Engineer: The target is shikimate kinase from Reichenbachiella: MKYPEKIFLVGMPGSGKSTLGKKLAEKLDRNFFDLDAEIERMAGWVIPDIFAQVGEDYFRELENSVLLMLIRLNEPAVIATGGGAPCHYDNMDQMNAAGTTIFLDTPLQVLVERVKQEKSSRPLVNEMADDSLTQDMETLYKKRLPQYEEASFTTNSTLEDVLLHLETIKS

The starting design is a 68-residue minibinder: KKLSKEEKERNAKLRYIFMVKYLKEFHKELLEILKKHENGEIDEDEDQEALAALARKLMKKFADVKKI

Computed backbone of the complex, before any changes:
Amino acid sequence: MKYPEKIFLVGMPGSGKSTLGKKLAEKLDRNFFDLDAEIERMAGWVIPDIFAQVGEDYFRELENSVLLMLIRLNEPAVIATGGGAPCHYDNMDQMNAAGTTIFLDTPLQVLVERVKQEKSSRPLVNEMADDSLTQDMETLYKKRLPQYEEASFTTNSTLEDVLLHLETIKS
Amino acid sequence: KKLSKEEKERNAKLRYIFMVKYLKEFHKELLEILKKHENGEIDEDEDQEALAALARKLMKKFADVKKI
Repeated sequence: MKYPEKIFLVGMPGSGKSTLGKKLAEKLDRNFFDLDAEIERMAGWVIPDIFAQVGEDYFRELENSVLLMLIRLNEPAVIATGGGAPCHYDNMDQMNAAGTTIFLDTPLQVLVERVKQEKSSRPLVNEMADDSLTQDMETLYKKRLPQYEEASFTTNSTLEDVLLHLETIKS
Repeated sequence: KKLSKEEKERNAKLRYIFMVKYLKEFHKELLEILKKHENGEIDEDEDQEALAALARKLMKKFADVKKI
């Protein structure tokens, strides 16, 4: 490992990656980065507009590139990732090689409730109709689960559980 | 002030063409920097400086696209 170790949070839209990531970073005295926020800052465009301009494939290439740049930071950090990031390119392999990945496996009904309140910022979820949101989220979850399960560990999405798991892998 | 439908469509196509071009250049240059660091041609400080410069280049190019 050439760079200071990173901690990555992965999971579905609505799982609380950014909120928990900020708390974890504060507890560990590390900087916090949100991959989606970094993409938007570098592009000067919000993610829905990037999708509209170039489509998903080129967005995923940009996402891969920005992730690689965050991995190479010469400091330890906690990085929250977008829900699709683990599922494209070799992103999950790169994150596992660069540090610890944490799958926030938040219950589906909690995800659906949160996403209903935040739908405007999530392009793939924004395409889901409100009356089929639960079914579409479940379909997306099952599709992505194999990649999320490659994480170093899975958590019930509480800070206490994350800290306990990190103690067990600390060496 | 107000653009015709044809002018809006042309500008959207231009934005797509240039954004894709700049994304491809960004990705290619990123991979070149990573390879140079892997083979020892640049050190950790040079790597960080090159990555920061690449990020600023993309930001500037995308800002130009917004003007279309």

Where do they meet?

Analyst: Binder helix 1, from R15 to H37, runs along target V54, Y58, L62 and M69 toward Y3. Helix 2, from D47 to K66, reaches target Y3, R72, M42 and W45. All structures and binding outcomes here are computed, not measured.

Engineer: Would you keep the binder substitution R15Y or drop it?

Analyst: Drop it; predicted binding suffers greatly. Arginine hydrogen-bonds to target Q53, which a rigid ring may be unable to do. The mutant has no reliable pose.

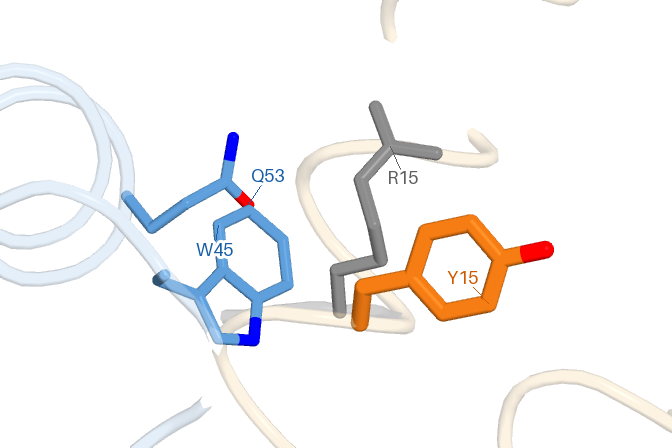
R15Y overlaid on the parent's pose, with the old side chain gray, the new orange, and target W45 and Q53 blue. Here and below, any dashes link polar atoms that lie close in one sampled model; the text counts only contacts that most of the models share.

Engineer: Does K66M improve binding?

Analyst: No, a large predicted regression, with no dependable pose. Lysine lies against target W45 and hydrogen-bonds to the G44 backbone, a bond methionine's side chain cannot donate.

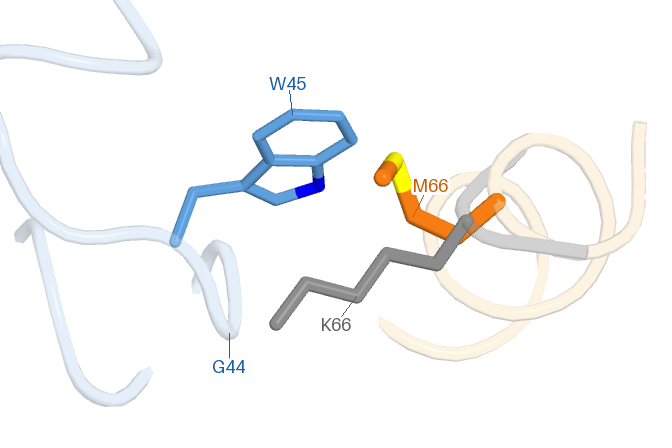
K66M overlaid on the parent's pose, beside target G44 and W45.

Engineer: Does L58Y, in helix 2, raise, lower or preserve binding?

Analyst: It raises predicted binding, making this mutant the parent. Leucine grazes target M42 and L62, tyrosine only M42. The benefit may be indirect: binder L23, M59 and F62 gain packing against target Y58, R41 and M42, respectively.

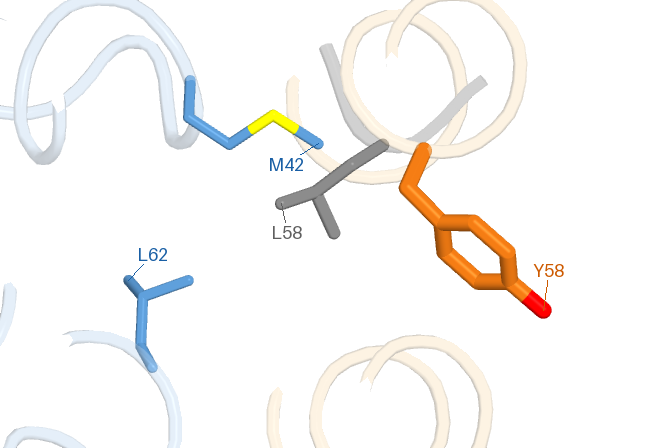
L58Y beside target M42 and L62.

Engineer: Would H27W+H37Q+E44I lose grip on the target?

Analyst: Yes, its modelled grip loosens sharply, leaving its placement uncertain. In the parent, H27 and H37 hydrogen-bond to target S65 and Y3, while helix 2's E44 only skims the surface. Losing the histidines may matter, but no substitution is isolated.

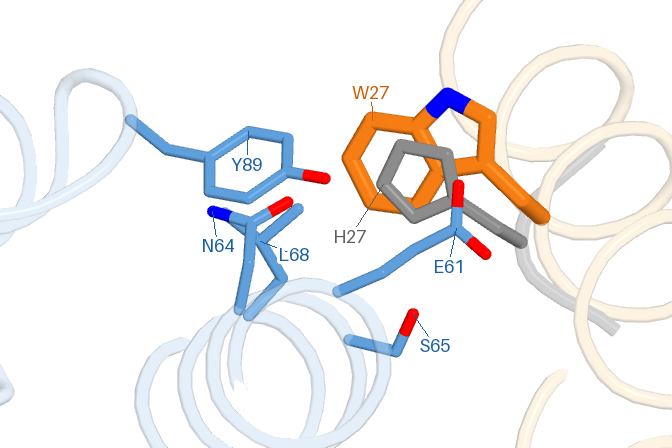
H27W overlaid on the parent's pose, near target E61, N64 and S65.

Engineer: Keep or drop R15Q+Q48M+Y58S?

Analyst: Drop it; predicted binding suffers badly, and no convincing pose emerges. Binder R15 and Y58 touch the target only lightly in this parent, while Q48 hydrogen-bonds to target R72's backbone. Methionine cannot replace that bond, though any of the three could contribute.

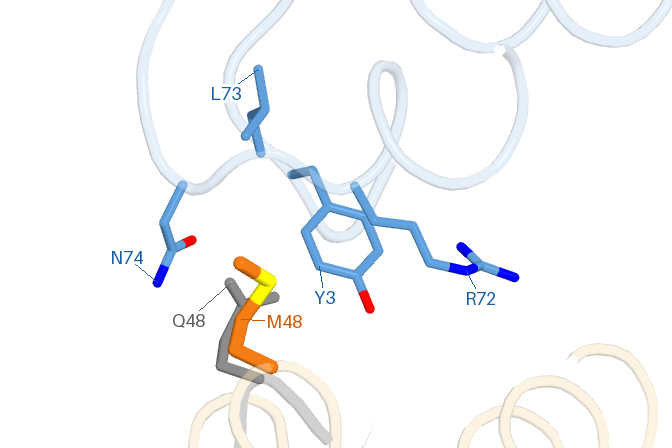
Q48M overlaid on the parent's pose, near target Y3, R72 and N74.

Engineer: Is R15N+L23R+K66L an improvement?

Analyst: No, a large computed regression without a trustworthy pose. Binder L23 nestles among target V54, Y58 and L62, probably a poor place for a charge. K66L also removes the bond to target G44, and R15N shortens a peripheral side chain, so the cause is unresolved.

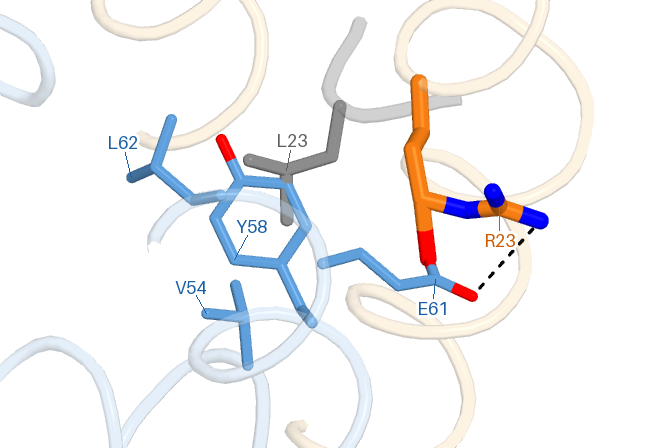
L23R beside target V54, Y58, E61 and L62.

Engineer: Indicate whether H37M raises, lowers or preserves binding.

Analyst: It lowers predicted binding. Methionine still rests on target Y3 and adds R72, but loses histidine's hydrogen bond to Y3. Binder Y16 and M19 also leave target V54. Packing alone seems a poor replacement here.

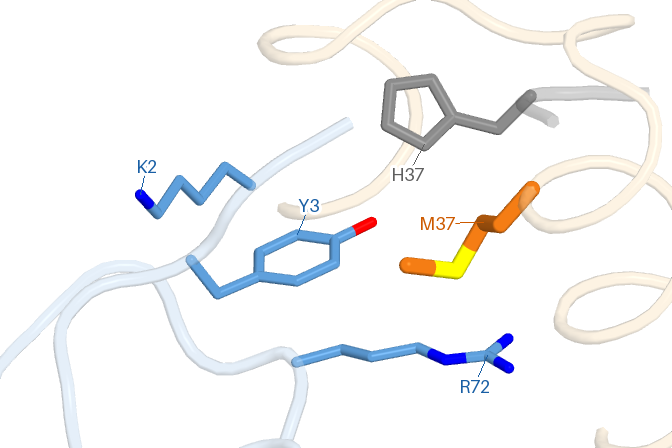
H37M beside target K2, Y3 and R72.

Engineer: Would F26V lose grip?

Analyst: Yes, its predicted grip loosens greatly. Phenylalanine spans target M42, L62, S65 and M69, whereas valine reaches only M42, probably leaving this mostly hydrophobic patch underfilled.

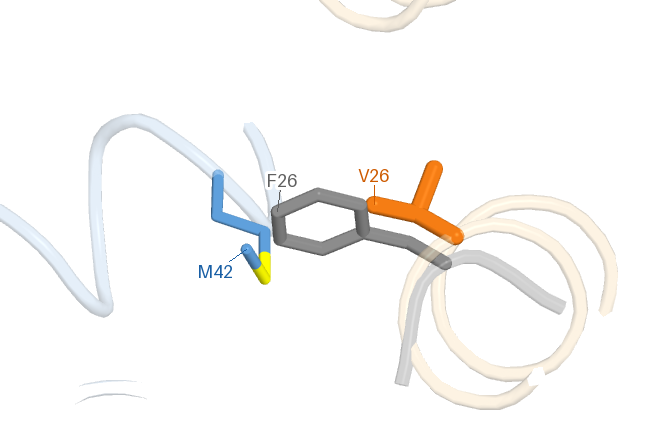
F26V beside target M42, with the parent laid onto the new pose.

Engineer: Would you keep L23M+L31K+L51D?

Analyst: Drop it; computed binding suffers heavily. Binder M23 trades target V54 for E61 and S65, and K31 loses leucine's faint touch on target L68. Binder D51 gains a salt bridge to target K2 and a hydrogen bond to Y3, yet the pose shifts and binder F26 leaves target M42. The new polar contacts apparently cannot compensate.

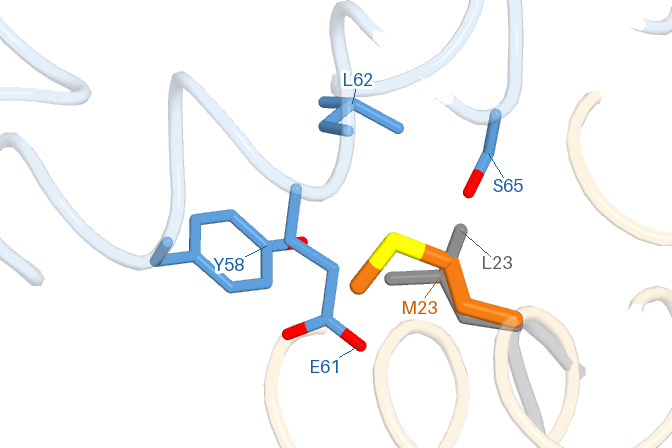
L23M beside target Y58, E61, L62 and S65, with the parent laid onto the new pose.

Engineer: Does E38D+E44D+M59R represent an improvement?

Analyst: Yes, a predicted improvement, and all three enter the parent. In helix 1, E38 only brushes target K2, whereas D38 makes a backbone hydrogen bond to it and salt bridges with K2 and R72. Binder D44 loses its faint contacts. R59 retains packing on target M42 but approaches the like-charged R41. The salt bridges plausibly help, although their effect isn't isolated.

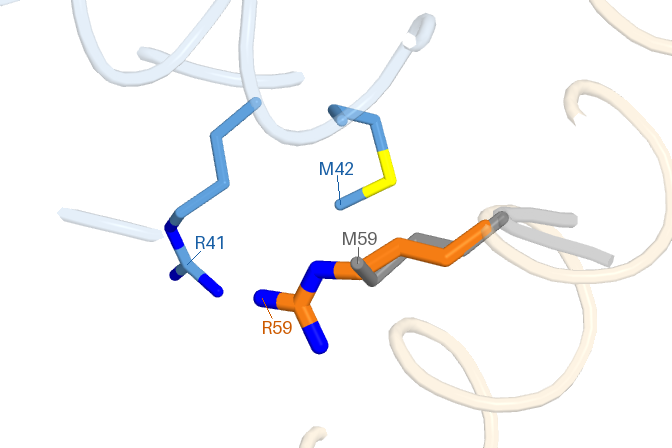
M59R beside target R41 and M42.

Engineer: Does Y16K raise, lower or preserve binding?

Analyst: It lowers predicted binding steeply. Tyrosine covers target V54, while lysine only grazes W45 and Q53. The pose shifts and binder M19 also leaves V54, suggesting that the ring helps seat helix 1.

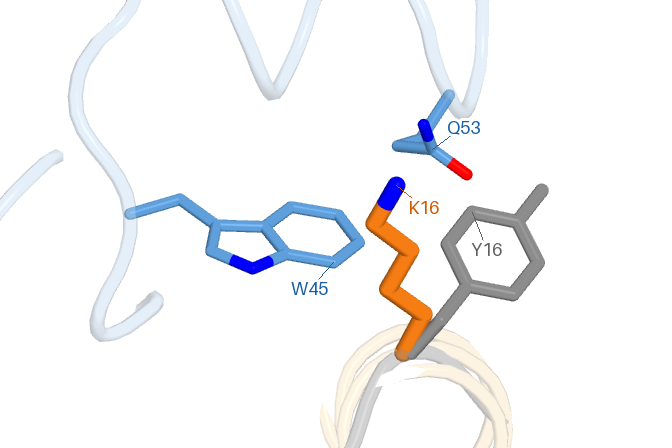
Y16K beside target W45 and Q53, with the parent laid onto the new pose.

Engineer: If H37V+A55M+R59V were made, would it lose grip?

Analyst: Yes, its grip is expected to loosen. Binder M55 packs more fully than alanine on target M42 and M69, and V59 keeps the M42 contact. However, binder V37 exchanges target Y3 for K2, and D38 loses its bridge to target R72. Those losses may outweigh the gains.

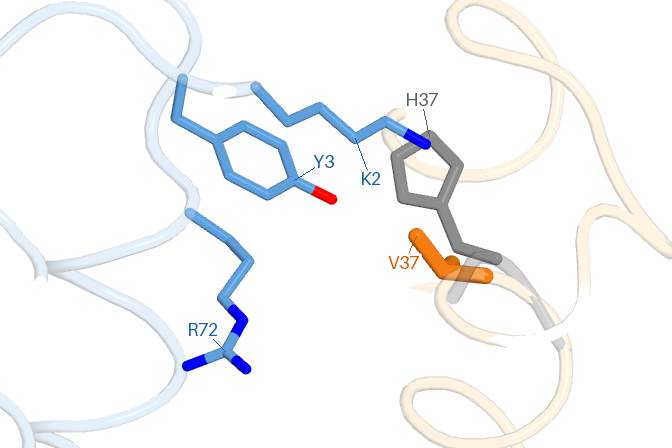
H37V beside target K2, Y3 and R72.

Engineer: Keep or drop F26I?

Analyst: Drop it; predicted binding suffers severely. Like valine, isoleucine retains target M42 but misses L62, S65 and M69, and here the pose shifts. Hydrophobicity without the ring's reach seems insufficient.

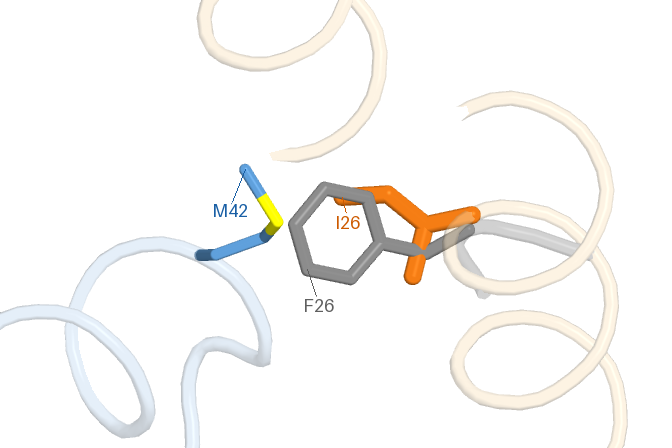
F26I beside target M42, with the parent laid onto the new pose.

Engineer: Is K66H an improvement?

Analyst: No, a computed regression. Histidine keeps lysine's contacts with target G44 and W45 and adds hydrogen bonds to W45 and the A43 backbone. The contacts don't explain this decline.

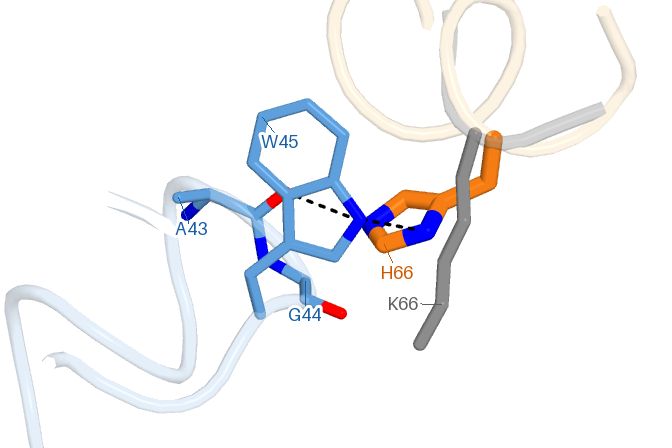
K66H beside target A43, G44 and W45.

Engineer: Indicate whether H37W raises, lowers or preserves binding.

Analyst: It greatly lowers modelled binding. Tryptophan lies against target K2, Y3 and R72 but lacks histidine's hydrogen bond to Y3. The pose shifts, perhaps to accommodate its bulk, and binder Y16 and M19 come off target V54.

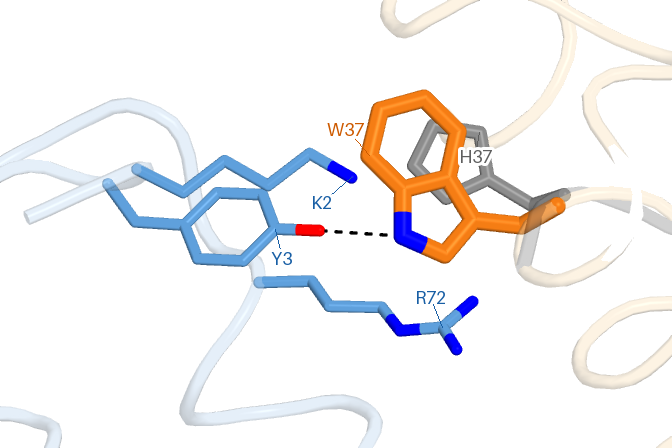
H37W beside target K2, Y3 and R72, with the parent laid onto the new pose.

Engineer: Would V20G lose grip?

Analyst: Yes, its predicted grip loosens. Valine sits against target Y58, which glycine hardly reaches. Binder K24 also leaves that ring, gaining a salt bridge to target E61. Lost packing and glycine's weak helix preference could both contribute.

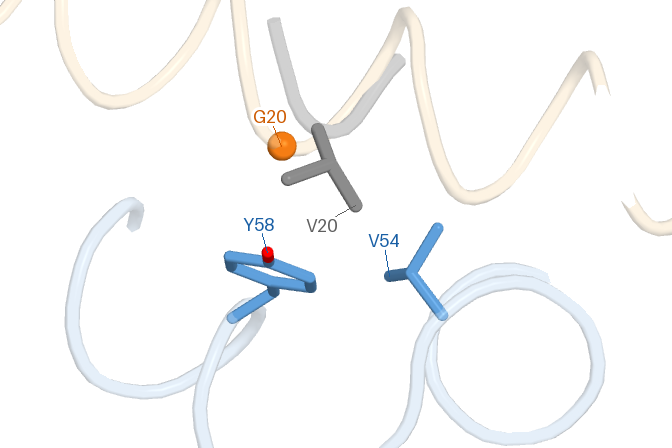
V20G beside target V54 and Y58.

Engineer: Would you keep L23I or drop it?

Analyst: Keep it; predicted binding improves, and it becomes the parent. Isoleucine retains target Y58 and L62 while trading V54 for E61. Binder M19 gains target W45 and Q53, and binder H27 moves its hydrogen bond from target S65 to N64. The different branching may seat the helix better.

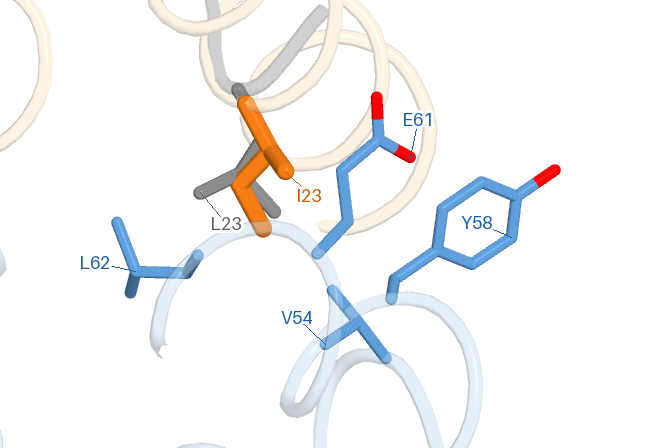
L23I beside target V54, Y58, E61 and L62.

Engineer: Which design is best overall?

Analyst: L23I+E38D+E44D+L58Y+M59R, which has a confidently modelled interface and is predicted to bind far better than the start: KKLSKEEKERNAKLRYIFMVKYIKEFHKELLEILKKHDNGEIDDDEDQEALAALARKYRKKFADVKKI

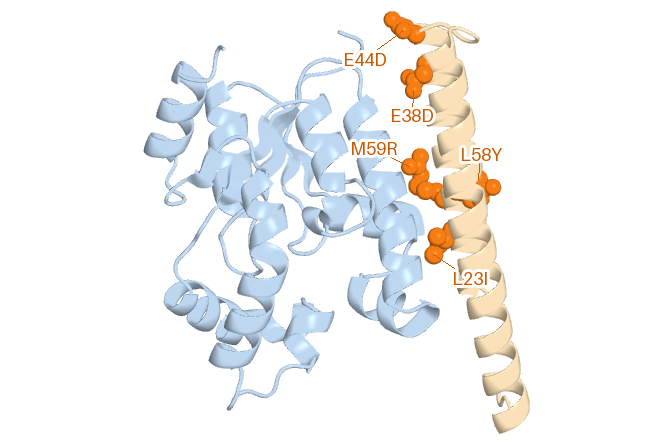
The final complex, with the target pale blue, the binder pale orange and side chains that differ from the start as orange spheres.

Engineer: What does this target want from a binder?

Analyst: The predictions favor a hydrophobic face on helix 1: Y16 against target V54, V20 and I23 against target Y58, and F26 spanning target M42, L62 and M69. On helix 2, they prefer tyrosine to leucine at 58.

Around that core, they favor binder H37 hydrogen-bonding to target Y3, K66 reaching the target's G44 backbone, and arginine over tyrosine at 15. Aspartate at 38, near target R72, looks useful, though it comes only with other substitutions.

They argue against smaller side chains at 20 or 26, lysine at 16, methionine or histidine at 66, and exchanging the hydrogen bond at 37 for extra packing.